Mutations at the interface of an antibody and a bacterial extracellular matrix binding protein

The target is an extracellular matrix binding protein from bacteria; the sequence used may be only one domain of it.

Target sequence: MATTTSKAILPKVQVKPAARQSVGAKAEAQNTLIDQSDLSTEEERLAAKHLVEQALIRAIDQINHADKTAQVNQDSINAQNIISKIKPATTVKATALQQIQNIATNKINLIKANNEATDEEQNAAIAQVEQE
Starting antibody, heavy then light variable domain, each chain numbered sequentially: VH: QVQLQQSDAELVKPGASVKISCKASGYPIGFFARHWAKQKPEQGLEWIGYIRPKSGETKYNEKFKGKATLTADKSSSTAYMQLNSLTSEDSAVYFCKRTGDKHWGQGTTLTVSS VL: DIQMTQSPASLSVSVGETVTITCRASENKNAYLAWYQQKQGKSPQLLVYADPKIADGVPSRFSGSGSGTQYSLKINSLQSEDFGSYYCQHESGLTITFGGGTRLEIK

Co-folded model of the target and the binder:
């Protein structure tokens, strides 16, 4: 007479952990690219990394709540695409450089408009401005 | 199911150092910044800084540069905070949390007493 | 860095009243702002995030509002379990600043 014991069957959990790992790895790669943006300030880079963190939070929540394998895979692909487009602003350094150039240009124009200076005296002053 | 488990309370003498741990379990939490905060009794919370366990990336509140050092074990995603040159002003509860808003450790009470 | 001014620092109210707690940031950083409740001896518990989203399991009597530099947490019809401390958290560029806190006491 055989004794039958019901064994607990636990699902094999593979798709969600793999998807979460892929999105996390994509976020890490994007943070590395953000760090390479030399035309950005540290504040601009950190703002972009913050957006990456927020996108990662949303992606993990979507993956955790998905009911079907196809949805998990699509959520992962969509999240990685969103993350790959997050770039830091390059505005603050560009604006500061333009302001410095405008100041230098104005100084040069004032030097050239000076009727009392010889050409040699004007050229020496201009060279000093460009050195600054 | 994300859980952040911090190390046990510490009683230490002035001048010593202490290392507090914050172990994460659940999904791949090591890709998120792990933040630390200080709370003195009946006072508010102060942000200390973060570490991203997988990359080692850190940022510190200026008030805590030199006082706190953040490290992590990349493979386990355990974050550590070392506090140096302890004084009674360092007596507080220290929390770790993940970036985002809902995953806090239980806190680690540090008492610095002569 | 950002300064967060949270007011009031303390508030004594009766069950059933409506309360409002505010946080003001020193500058607009387009930050994420969160609100926490903290019971004595416990870790902070999330109430509102990405203002105005309410966290799972939090009663609908809690709501957040505001943007830019001015943010509020409103508690309608206060219950006895709502007393404790409340904190706002400002997060921008992975930099966190907490408000000074509000202690909510039963009158």
């Amino acid at each position: 007479m055989a004794t039958t014991t019901s064994k607990a069957i636990l699902p094999k959990v593979q798709v969600k952990p793999a998807a979460r790992q892929s999105v996390g790895a994509k976020a890490e790669a994007q943070n590395t690219l953000i760090d390479q943006s030399d035309l950005s300030t540290e504040e601009e880079r950190l703002a972009a990394k913050h957006l990456v963190e927020q996108a990662l939070i949303r992606a993990i929540d979507q993956i955790n709540h998905a009911d079907k394998t196809a949805q998990v895979n699509q959520d992962s692909i969509n999240a990685q695409n969103i993350i790959s487009k997050i770039k830091p602003a390059t505005t603050v350094k560009a604006t500061a450089l333009q302001q410095i150039q405008n100041i230098a240009t104005n100084k040069i124009n004032l030097i050239k408009a000076n009727n009392e200076a010889t050409d040699e005296e004007q050229n020496a002053a201009i060279a000093q401005v460009e050195q600054e | 199911q994300v859980q952040l488990q911090q190390s046990d309370a510490e009683l230490v003498k002035p001048g010593a150092s202490v290392k507090i741990s914050c172990k994460a379990s659940g999904y791949p939490i090591g890709f998120f910044a792990r933040h630390w905060a200080k709370q003195k009794p009946e006072q508010g919370l102060e942000w200390i800084g973060y570490i991203r366990p997988k990359s080692g990336e850190t940022k510190y509140n200026e008030k805590f540069k030199g006082k706190a050092t953040l490290t992590a074990d990349k493979s386990s995603s355990t974050a550590y905070m070392q506090l140096n040159s302890l004084t009674s002003e360092d007596s507080a509860v220290y929390f770790c949390k993940r970036t985002g808003d809902k995953h806090w450790g239980q806190g680690t009470t540090l008492t610095v007493s002569s | 860095d950002i300064q967060m001014t949270q007011s009031p620092a303390s508030l004594s109210v009766s069950v059933g009243e409506t309360v409002t707690i505010t946080c003001r940031a020193s500058e607009n950083k387009n930050a994420y702002l969160a609100w926490y409740q903290q019971k004595q001896g416990k870790s902070p518990q999330l109430l509102v995030y990405a203002d105005p989203k309410i966290a799972d399991g939090v009663p609908s009597r809690f709501s957040g509002s505001g943007s830019g530099t001015q943010y509020s947490l409103k508690i309608n019809s206060l219950q006895s379990e709502d007393f404790g401390s409340y904190y706002c958290q400002h997060e921008s560029g992975l930099t966190i600043t907490f408000g000074g806190g509000t202690r909510l006491e039963i009158k």

Every structure and every verdict below is a prediction model's view of the interface, not a laboratory measurement.

The first variant carries three heavy-chain mutations: tyrosine 27 to glutamate, alanine 33 to tyrosine and lysine 59 to valine. With them in place, the antibody is predicted to bind the target worse than the starting design, which stays the working design. Heavy Tyr27, in the first CDR, packs on target Arg20 and Ile60, and heavy Lys59, in the second, packs on target Leu46; their replacements make no steady contact. Heavy Tyr33 keeps the backbone hydrogen bond to target Glu53 and adds packing there. Heavy Arg52 moves its salt bridge from target Glu53 to Glu28. Losing the aromatic ring at 27 probably hurts, though the three mutations cannot be separated.

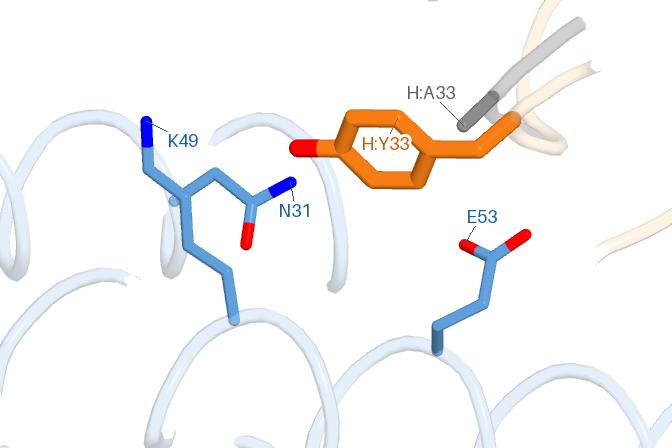
Heavy alanine 33 to tyrosine, with the old side chain in gray, the new one in orange and target residues Asn31, Lys49 and Glu53 in blue. Here and below, any dashes link polar atoms that lie close in one sampled model; only those that persist from model to model count as bonds in the text.

Next come heavy phenylalanine 31 to tyrosine, phenylalanine 32 to tyrosine and tyrosine 50 to lysine. The predicted grip on the target loosens greatly, and the working design is unchanged. In that design heavy Phe31 packs on target Gln21, Gly24, Ala25 and Glu28, heavy Phe32 on target Leu56 and Ile57, and heavy Tyr50 only grazes target Leu46. The model settles on no reliable placement for the variant, so its new contacts cannot be read. One plausible factor is the polar hydroxyl that tyrosine 32 brings to a greasy patch.

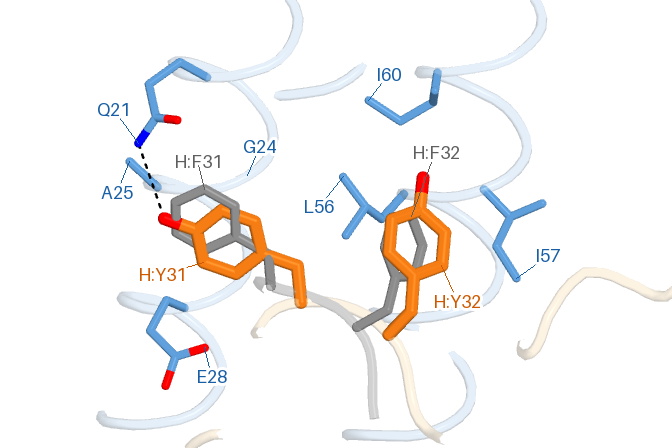
Heavy phenylalanine 31 to tyrosine and phenylalanine 32 to tyrosine, shown with target residues Gln21, Gly24, Ala25, Glu28, Leu56, Ile57 and Ile60.

Another variant combines heavy phenylalanine 31 to threonine, heavy arginine 52 to tryptophan and light leucine 94 to tyrosine. When these go into the antibody, predicted affinity falls sharply, and none is kept. Heavy Arg52, in the second CDR, forms a salt bridge with target Glu53, while light Leu94, in the third light CDR, packs on target Lys49, His50 and Glu53. Again no dependable pose emerges. Tryptophan carries no charge to answer Glu53, which may be part of the problem, alongside the loss of the ring at heavy 31.

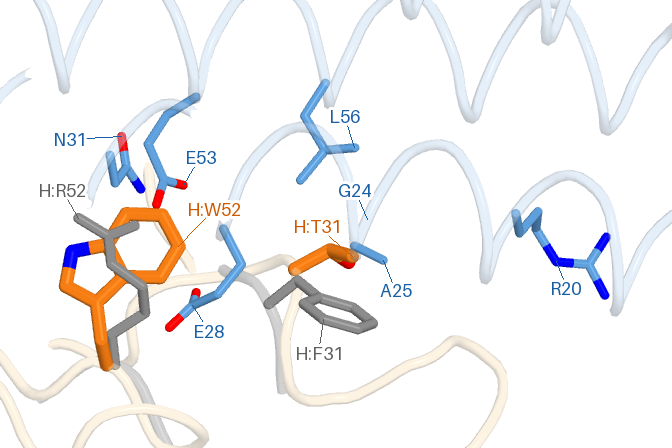
Heavy phenylalanine 31 to threonine and arginine 52 to tryptophan, laid onto the earlier design's pose, near target residues Arg20, Gly24, Ala25, Glu28, Asn31, Glu53 and Leu56.

Heavy tyrosine 27 to methionine, heavy arginine 52 to glutamate and light leucine 94 to tryptophan are then tried together. Against the working design, this variant is predicted to be far weaker, and it is set aside. The packing of heavy Tyr27 on target Arg20 and Ile60, the heavy Arg52 salt bridge and the light Leu94 contacts are all put at stake, and the variant's own pose is too uncertain to show what replaces them. Glutamate at heavy 52 would put a negative charge where target Glu53 is already negative, a likely source of repulsion.

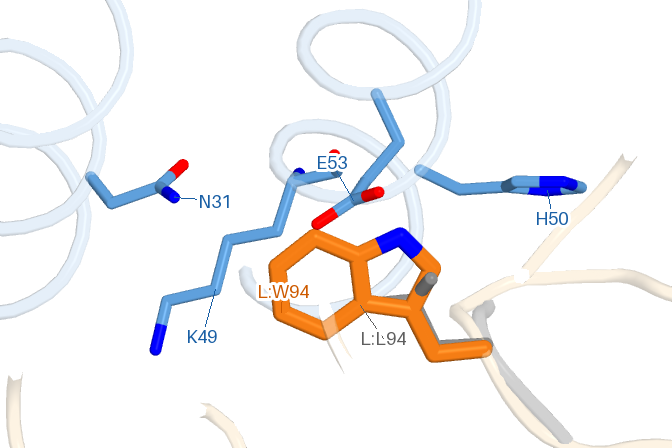
Light leucine 94 to tryptophan, laid onto the earlier design's pose, with target residues Asn31, Lys49, His50 and Glu53.

The following variant changes only the light chain: tyrosine 32 to glutamate, glutamate 91 to tyrosine and glycine 93 to proline. With these in place, the antibody is predicted to bind the target better, and all three mutations are carried forward. Light Tyr32 packs on target His50 and Gln54; light Glu32 packs on His50 and also hydrogen-bonds to it. Light Tyr91 keeps the packing on His50 that Glu91 had. Light Gly93 gives up a backbone hydrogen bond to His50, but Pro93 packs on target Glu43, Leu46 and Ala47. That added nonpolar contact may help, though the mutations are not tested singly. Heavy Phe31 also shifts, leaving target Gln21 and Gly24 for Ala27, Asn31 and Glu53.

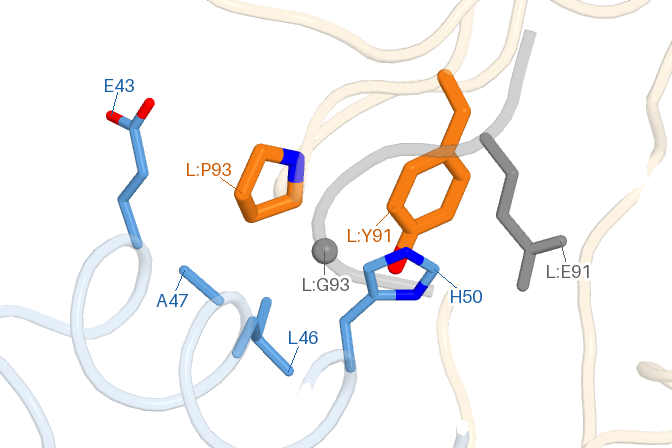
Light glycine 93 to proline and glutamate 91 to tyrosine, shown with target residues Glu43, Leu46, Ala47 and His50.

On this new working design, heavy glycine 30 becomes threonine, glycine 100 becomes leucine and lysine 102 becomes glutamate. The predicted grip loosens greatly, and the mutations are dropped. Beforehand, heavy Gly30 and Gly100 make only marginal contact with target Glu28 and Ile57, and heavy Lys102 has no steady contact. The model finds no trustworthy pose for the variant. Leucine is much bulkier than glycine, so crowding at heavy 100 is one possible cause.

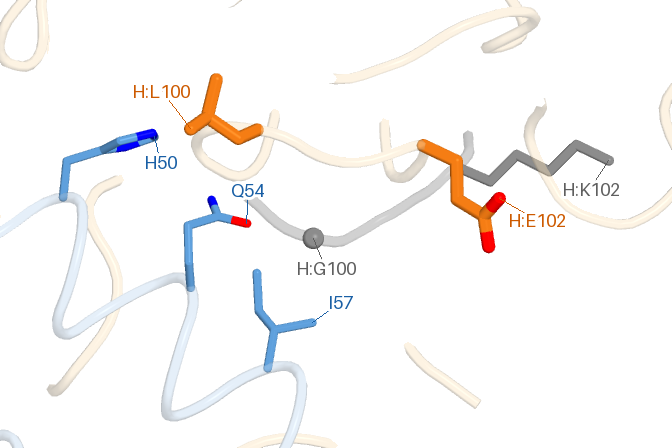
Heavy glycine 100 to leucine and lysine 102 to glutamate, laid onto the earlier design's pose, near target residues His50, Gln54 and Ile57.

Heavy phenylalanine 31 to tryptophan is now paired with light lysine 53 to isoleucine and light leucine 94 to phenylalanine. Predicted affinity falls sharply, and the working design stands. Heavy Phe31 packs on target Ala27, Glu28, Asn31, Val52, Glu53 and Leu56. Heavy Trp31 packs instead on Gln21, Gly24 and Glu28, with side-chain hydrogen bonds to Glu28 and to the backbone of Gly24. Light Phe94 still packs on target Glu43, as Leu94 did, and light residue 53 has no steady contact in either form. These contacts do not explain so large a drop.

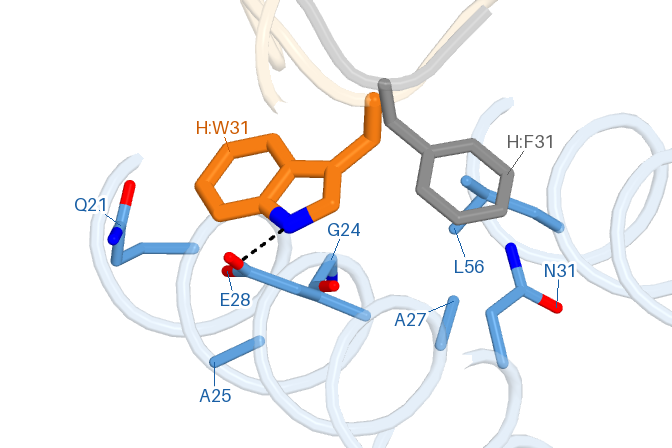
Heavy phenylalanine 31 to tryptophan, shown with target residues Gln21, Gly24, Ala25, Ala27, Glu28, Asn31 and Leu56.

The same tryptophan at heavy 31 returns with heavy glycine 30 to threonine and heavy threonine 99 to serine. Against the working design, this variant is predicted to be stronger, and its three mutations are carried forward. Heavy Trp31 now packs on target Arg20, Gln21, Gly24, Glu28, Leu56 and Ile60, and hydrogen-bonds to Glu28. Heavy Thr30 adds a hydrogen bond to Glu28, and heavy Lys54 forms a salt bridge with it. Heavy Ser99, in the third CDR, keeps the hydrogen bond to target Glu53 but loses the packing. The broad aromatic contact and the new polar contacts at Glu28 probably contribute, but their shares are unknown.

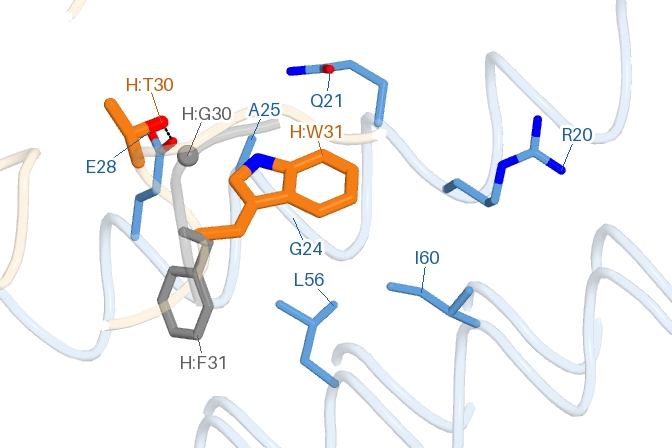
Heavy phenylalanine 31 to tryptophan and glycine 30 to threonine, with target residues Arg20, Gln21, Gly24, Ala25, Glu28, Leu56 and Ile60.

From here, heavy tryptophan 31 to glutamate joins light tyrosine 91 to arginine and light leucine 94 to proline. With these in place, the antibody is predicted to bind far worse, and none is kept. At stake are the wide contact of heavy Trp31, the packing of light Tyr91 on target His50 and that of light Leu94 on target Glu43. No pose is reliable enough to show the replacements. A glutamate at heavy 31 would lose the ring and probably meet repulsion from target Glu28.

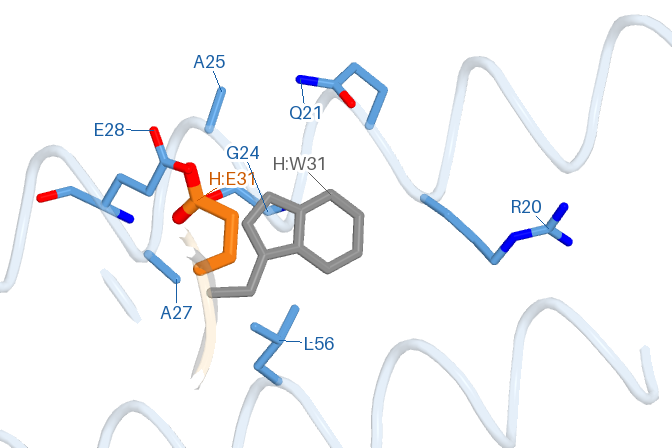
Heavy tryptophan 31 to glutamate, laid onto the earlier design's pose, near target residues Arg20, Gln21, Gly24, Ala25, Ala27, Glu28 and Leu56.

Heavy tryptophan 31 to arginine is tested with light glutamate 32 to aspartate and light leucine 94 to phenylalanine. The predicted grip loosens greatly, and the working design holds its place. Light Glu32 there packs on target His50 and hydrogen-bonds to His50 and Gln54. The variant's pose is again unresolved. Arginine could in principle attract target Glu28, so charge alone seems a poor substitute for the aromatic surface at heavy 31, although the companion mutations may share the blame.

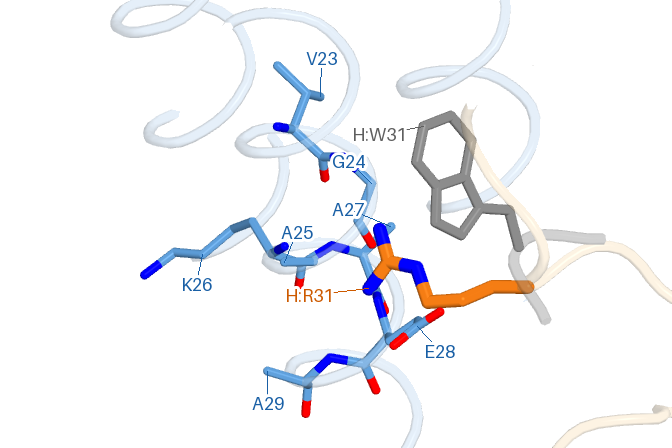
Heavy tryptophan 31 to arginine, laid onto the earlier design's pose, near target residues Val23, Gly24, Ala25, Lys26, Ala27, Glu28 and Ala29.

Three more heavy-chain mutations follow: threonine 30 to valine, arginine 52 to asparagine and serine 99 to asparagine. When they go in, predicted affinity falls sharply, and all are discarded. In the working design, heavy Thr30 hydrogen-bonds to target Glu28, heavy Ser99 hydrogen-bonds to target Glu53, and heavy Arg52 forms a salt bridge with Glu53 despite lying close to the like-charged Lys49. The variant has no dependable pose. Valine cannot make the side-chain hydrogen bond and asparagine has no charge, so weaker pairing with the target's acids is a reasonable inference.

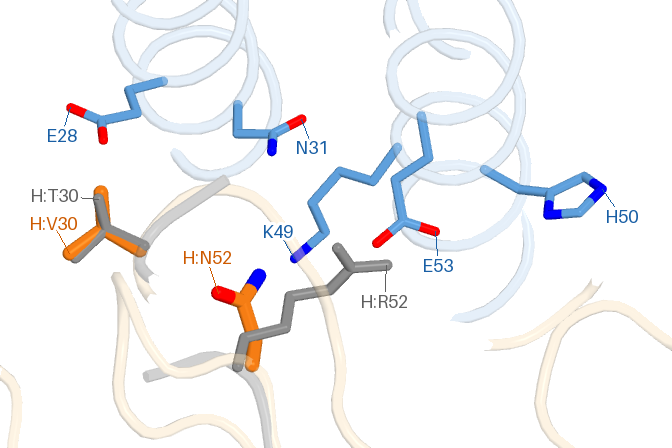
Heavy arginine 52 to asparagine and threonine 30 to valine, laid onto the earlier design's pose, near target residues Glu28, Asn31, Lys49, His50 and Glu53.

Heavy phenylalanine 32 to leucine and alanine 33 to leucine are combined with light leucine 94 to arginine. Against the working design, this variant is predicted to be far weaker, and it goes no further. Here the pose is readable, but it shifts. Heavy Leu32 keeps target Leu56 and Ile57 but loses Glu53 and Ile60. Heavy Leu33 packs on Glu53 in place of the backbone hydrogen bond, and heavy Thr30 loses its bond to Glu28. Light Arg94 packs on target Lys49, where like charges probably repel.

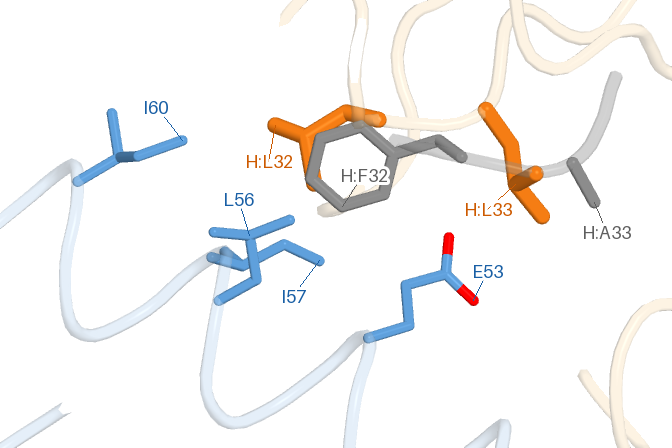
Heavy phenylalanine 32 to leucine and alanine 33 to leucine, shown with target residues Glu53, Leu56, Ile57 and Ile60.

Heavy tryptophan 31 to threonine, heavy phenylalanine 32 to leucine and light tyrosine 91 to threonine make up another variant. With them, the antibody is predicted to bind the target worse, and the working design remains. The pose shifts once more. Heavy Thr31 reaches only target Ala27 and Leu56, heavy Leu32 loses Ile60, and light Thr91 hardly meets His50. The hydrogen bond from heavy Thr30 and the salt bridge from heavy Lys54, both to target Glu28, also disappear. Replacing three aromatic side chains with smaller ones probably costs contact area.

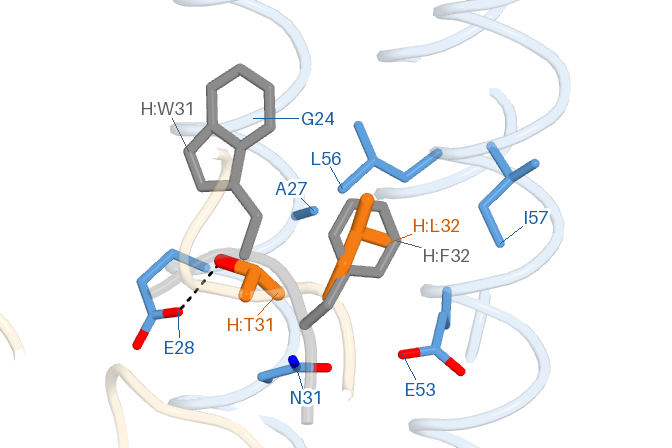
Heavy tryptophan 31 to threonine and phenylalanine 32 to leucine, with target residues Gly24, Ala27, Glu28, Asn31, Glu53, Leu56 and Ile57.

A further variant has heavy isoleucine 29 to phenylalanine, light alanine 31 to lysine and light leucine 94 to phenylalanine. Its predicted grip on the target loosens, and nothing is carried forward. Neither heavy 29 nor light 31 has steady target contact before or after. Light Phe94 keeps target Glu43 and gains Leu46, but neighboring light Pro93 loses its packing on both. The larger ring may simply take over the proline's place.

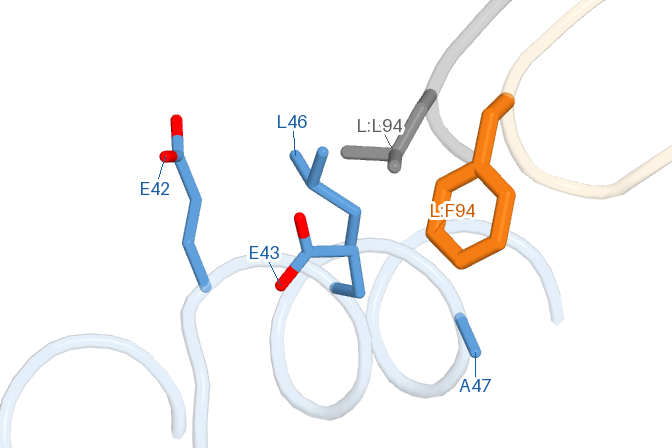
Light leucine 94 to phenylalanine, shown with target residues Glu42, Glu43, Leu46 and Ala47.

Heavy phenylalanine 32 to glutamate is tried with light glutamate 32 to aspartate and light tyrosine 91 to phenylalanine. When these enter the antibody, predicted affinity falls sharply, and the working design is kept. Heavy Phe32 packs on target Glu53, Leu56, Ile57 and Ile60; no reliable pose shows what the variant does instead. A negative charge suits neither the nonpolar residues nor Glu53, so heavy Glu32 is a plausible culprit, but not an isolated one.

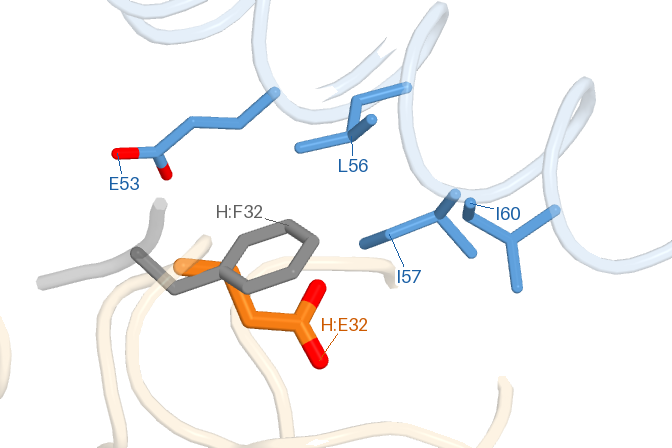
Heavy phenylalanine 32 to glutamate, with target residues Glu53, Leu56, Ile57 and Ile60.

Light glutamate 32 to aspartate, proline 93 to glycine and leucine 94 to isoleucine form a light-chain variant. Against the working design, it is predicted to be weaker, and it is not adopted. Light Asp32 keeps the hydrogen bonds to target His50 and Gln54 but loses the packing on His50. Light Gly93 only brushes Leu46 and His50, while light Ile94 keeps Glu43 and gains Leu46. The shorter acid and the missing proline ring probably leave less packing than isoleucine restores.

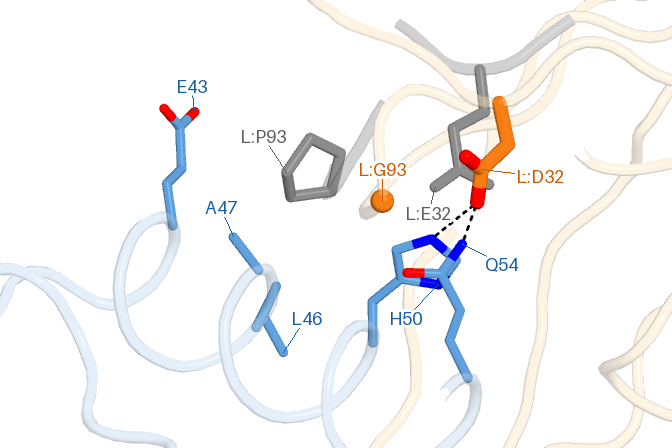
Light proline 93 to glycine and glutamate 32 to aspartate, with target residues Glu43, Leu46, Ala47, His50 and Gln54.

The best design overall is therefore the one with heavy Thr30, Trp31 and Ser99 and light Glu32, Tyr91 and Pro93. It is predicted to bind far better than the starting antibody, with a confidently modelled interface.

Final antibody, heavy then light variable domain: VH: QVQLQQSDAELVKPGASVKISCKASGYPITWFARHWAKQKPEQGLEWIGYIRPKSGETKYNEKFKGKATLTADKSSSTAYMQLNSLTSEDSAVYFCKRSGDKHWGQGTTLTVSS VL: DIQMTQSPASLSVSVGETVTITCRASENKNAELAWYQQKQGKSPQLLVYADPKIADGVPSRFSGSGSGTQYSLKINSLQSEDFGSYYCQHYSPLTITFGGGTRLEIK

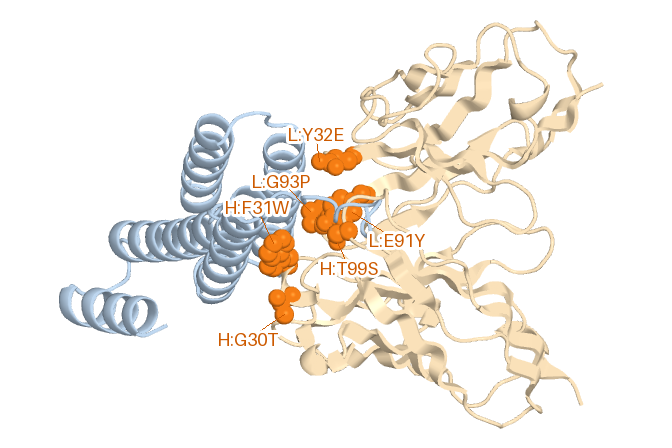
The whole final complex, with the target in pale blue, the antibody in pale orange and the side chains that differ from the start as orange spheres.

For this target, the predictions favor a heavy chain whose first CDR carries most of the nonpolar contact. Position 31 wants a large aromatic, with tryptophan doing well only in the right company; threonine, glutamate and arginine all appear in weaker variants. Position 32 favors phenylalanine over tyrosine, leucine or glutamate. Position 33 does well as a small alanine bonding to target Glu53 through its backbone, and threonine at 30 can serve Glu28, although it also appears in one poor combination.

The target's acids reward positive charge. Arginine at heavy 52 pairs with Glu53, and every replacement tried there accompanies a large predicted loss. Heavy Lys54 and Lys59 pair with target Glu28 and Glu42 in the final model. Serine at heavy 99 is enough to hydrogen-bond Glu53.

On the light chain, the predictions favor glutamate at 32 and tyrosine at 91 around target His50, proline at 93 against Leu46 and Ala47, and leucine at 94. What to avoid is acidic side chains facing Glu28 or Glu53, positive charge beside Lys49 without an acid to pair with, and shrinking the aromatic residues. Because mutations were always tested in groups, these are leanings for each position, not proven single effects.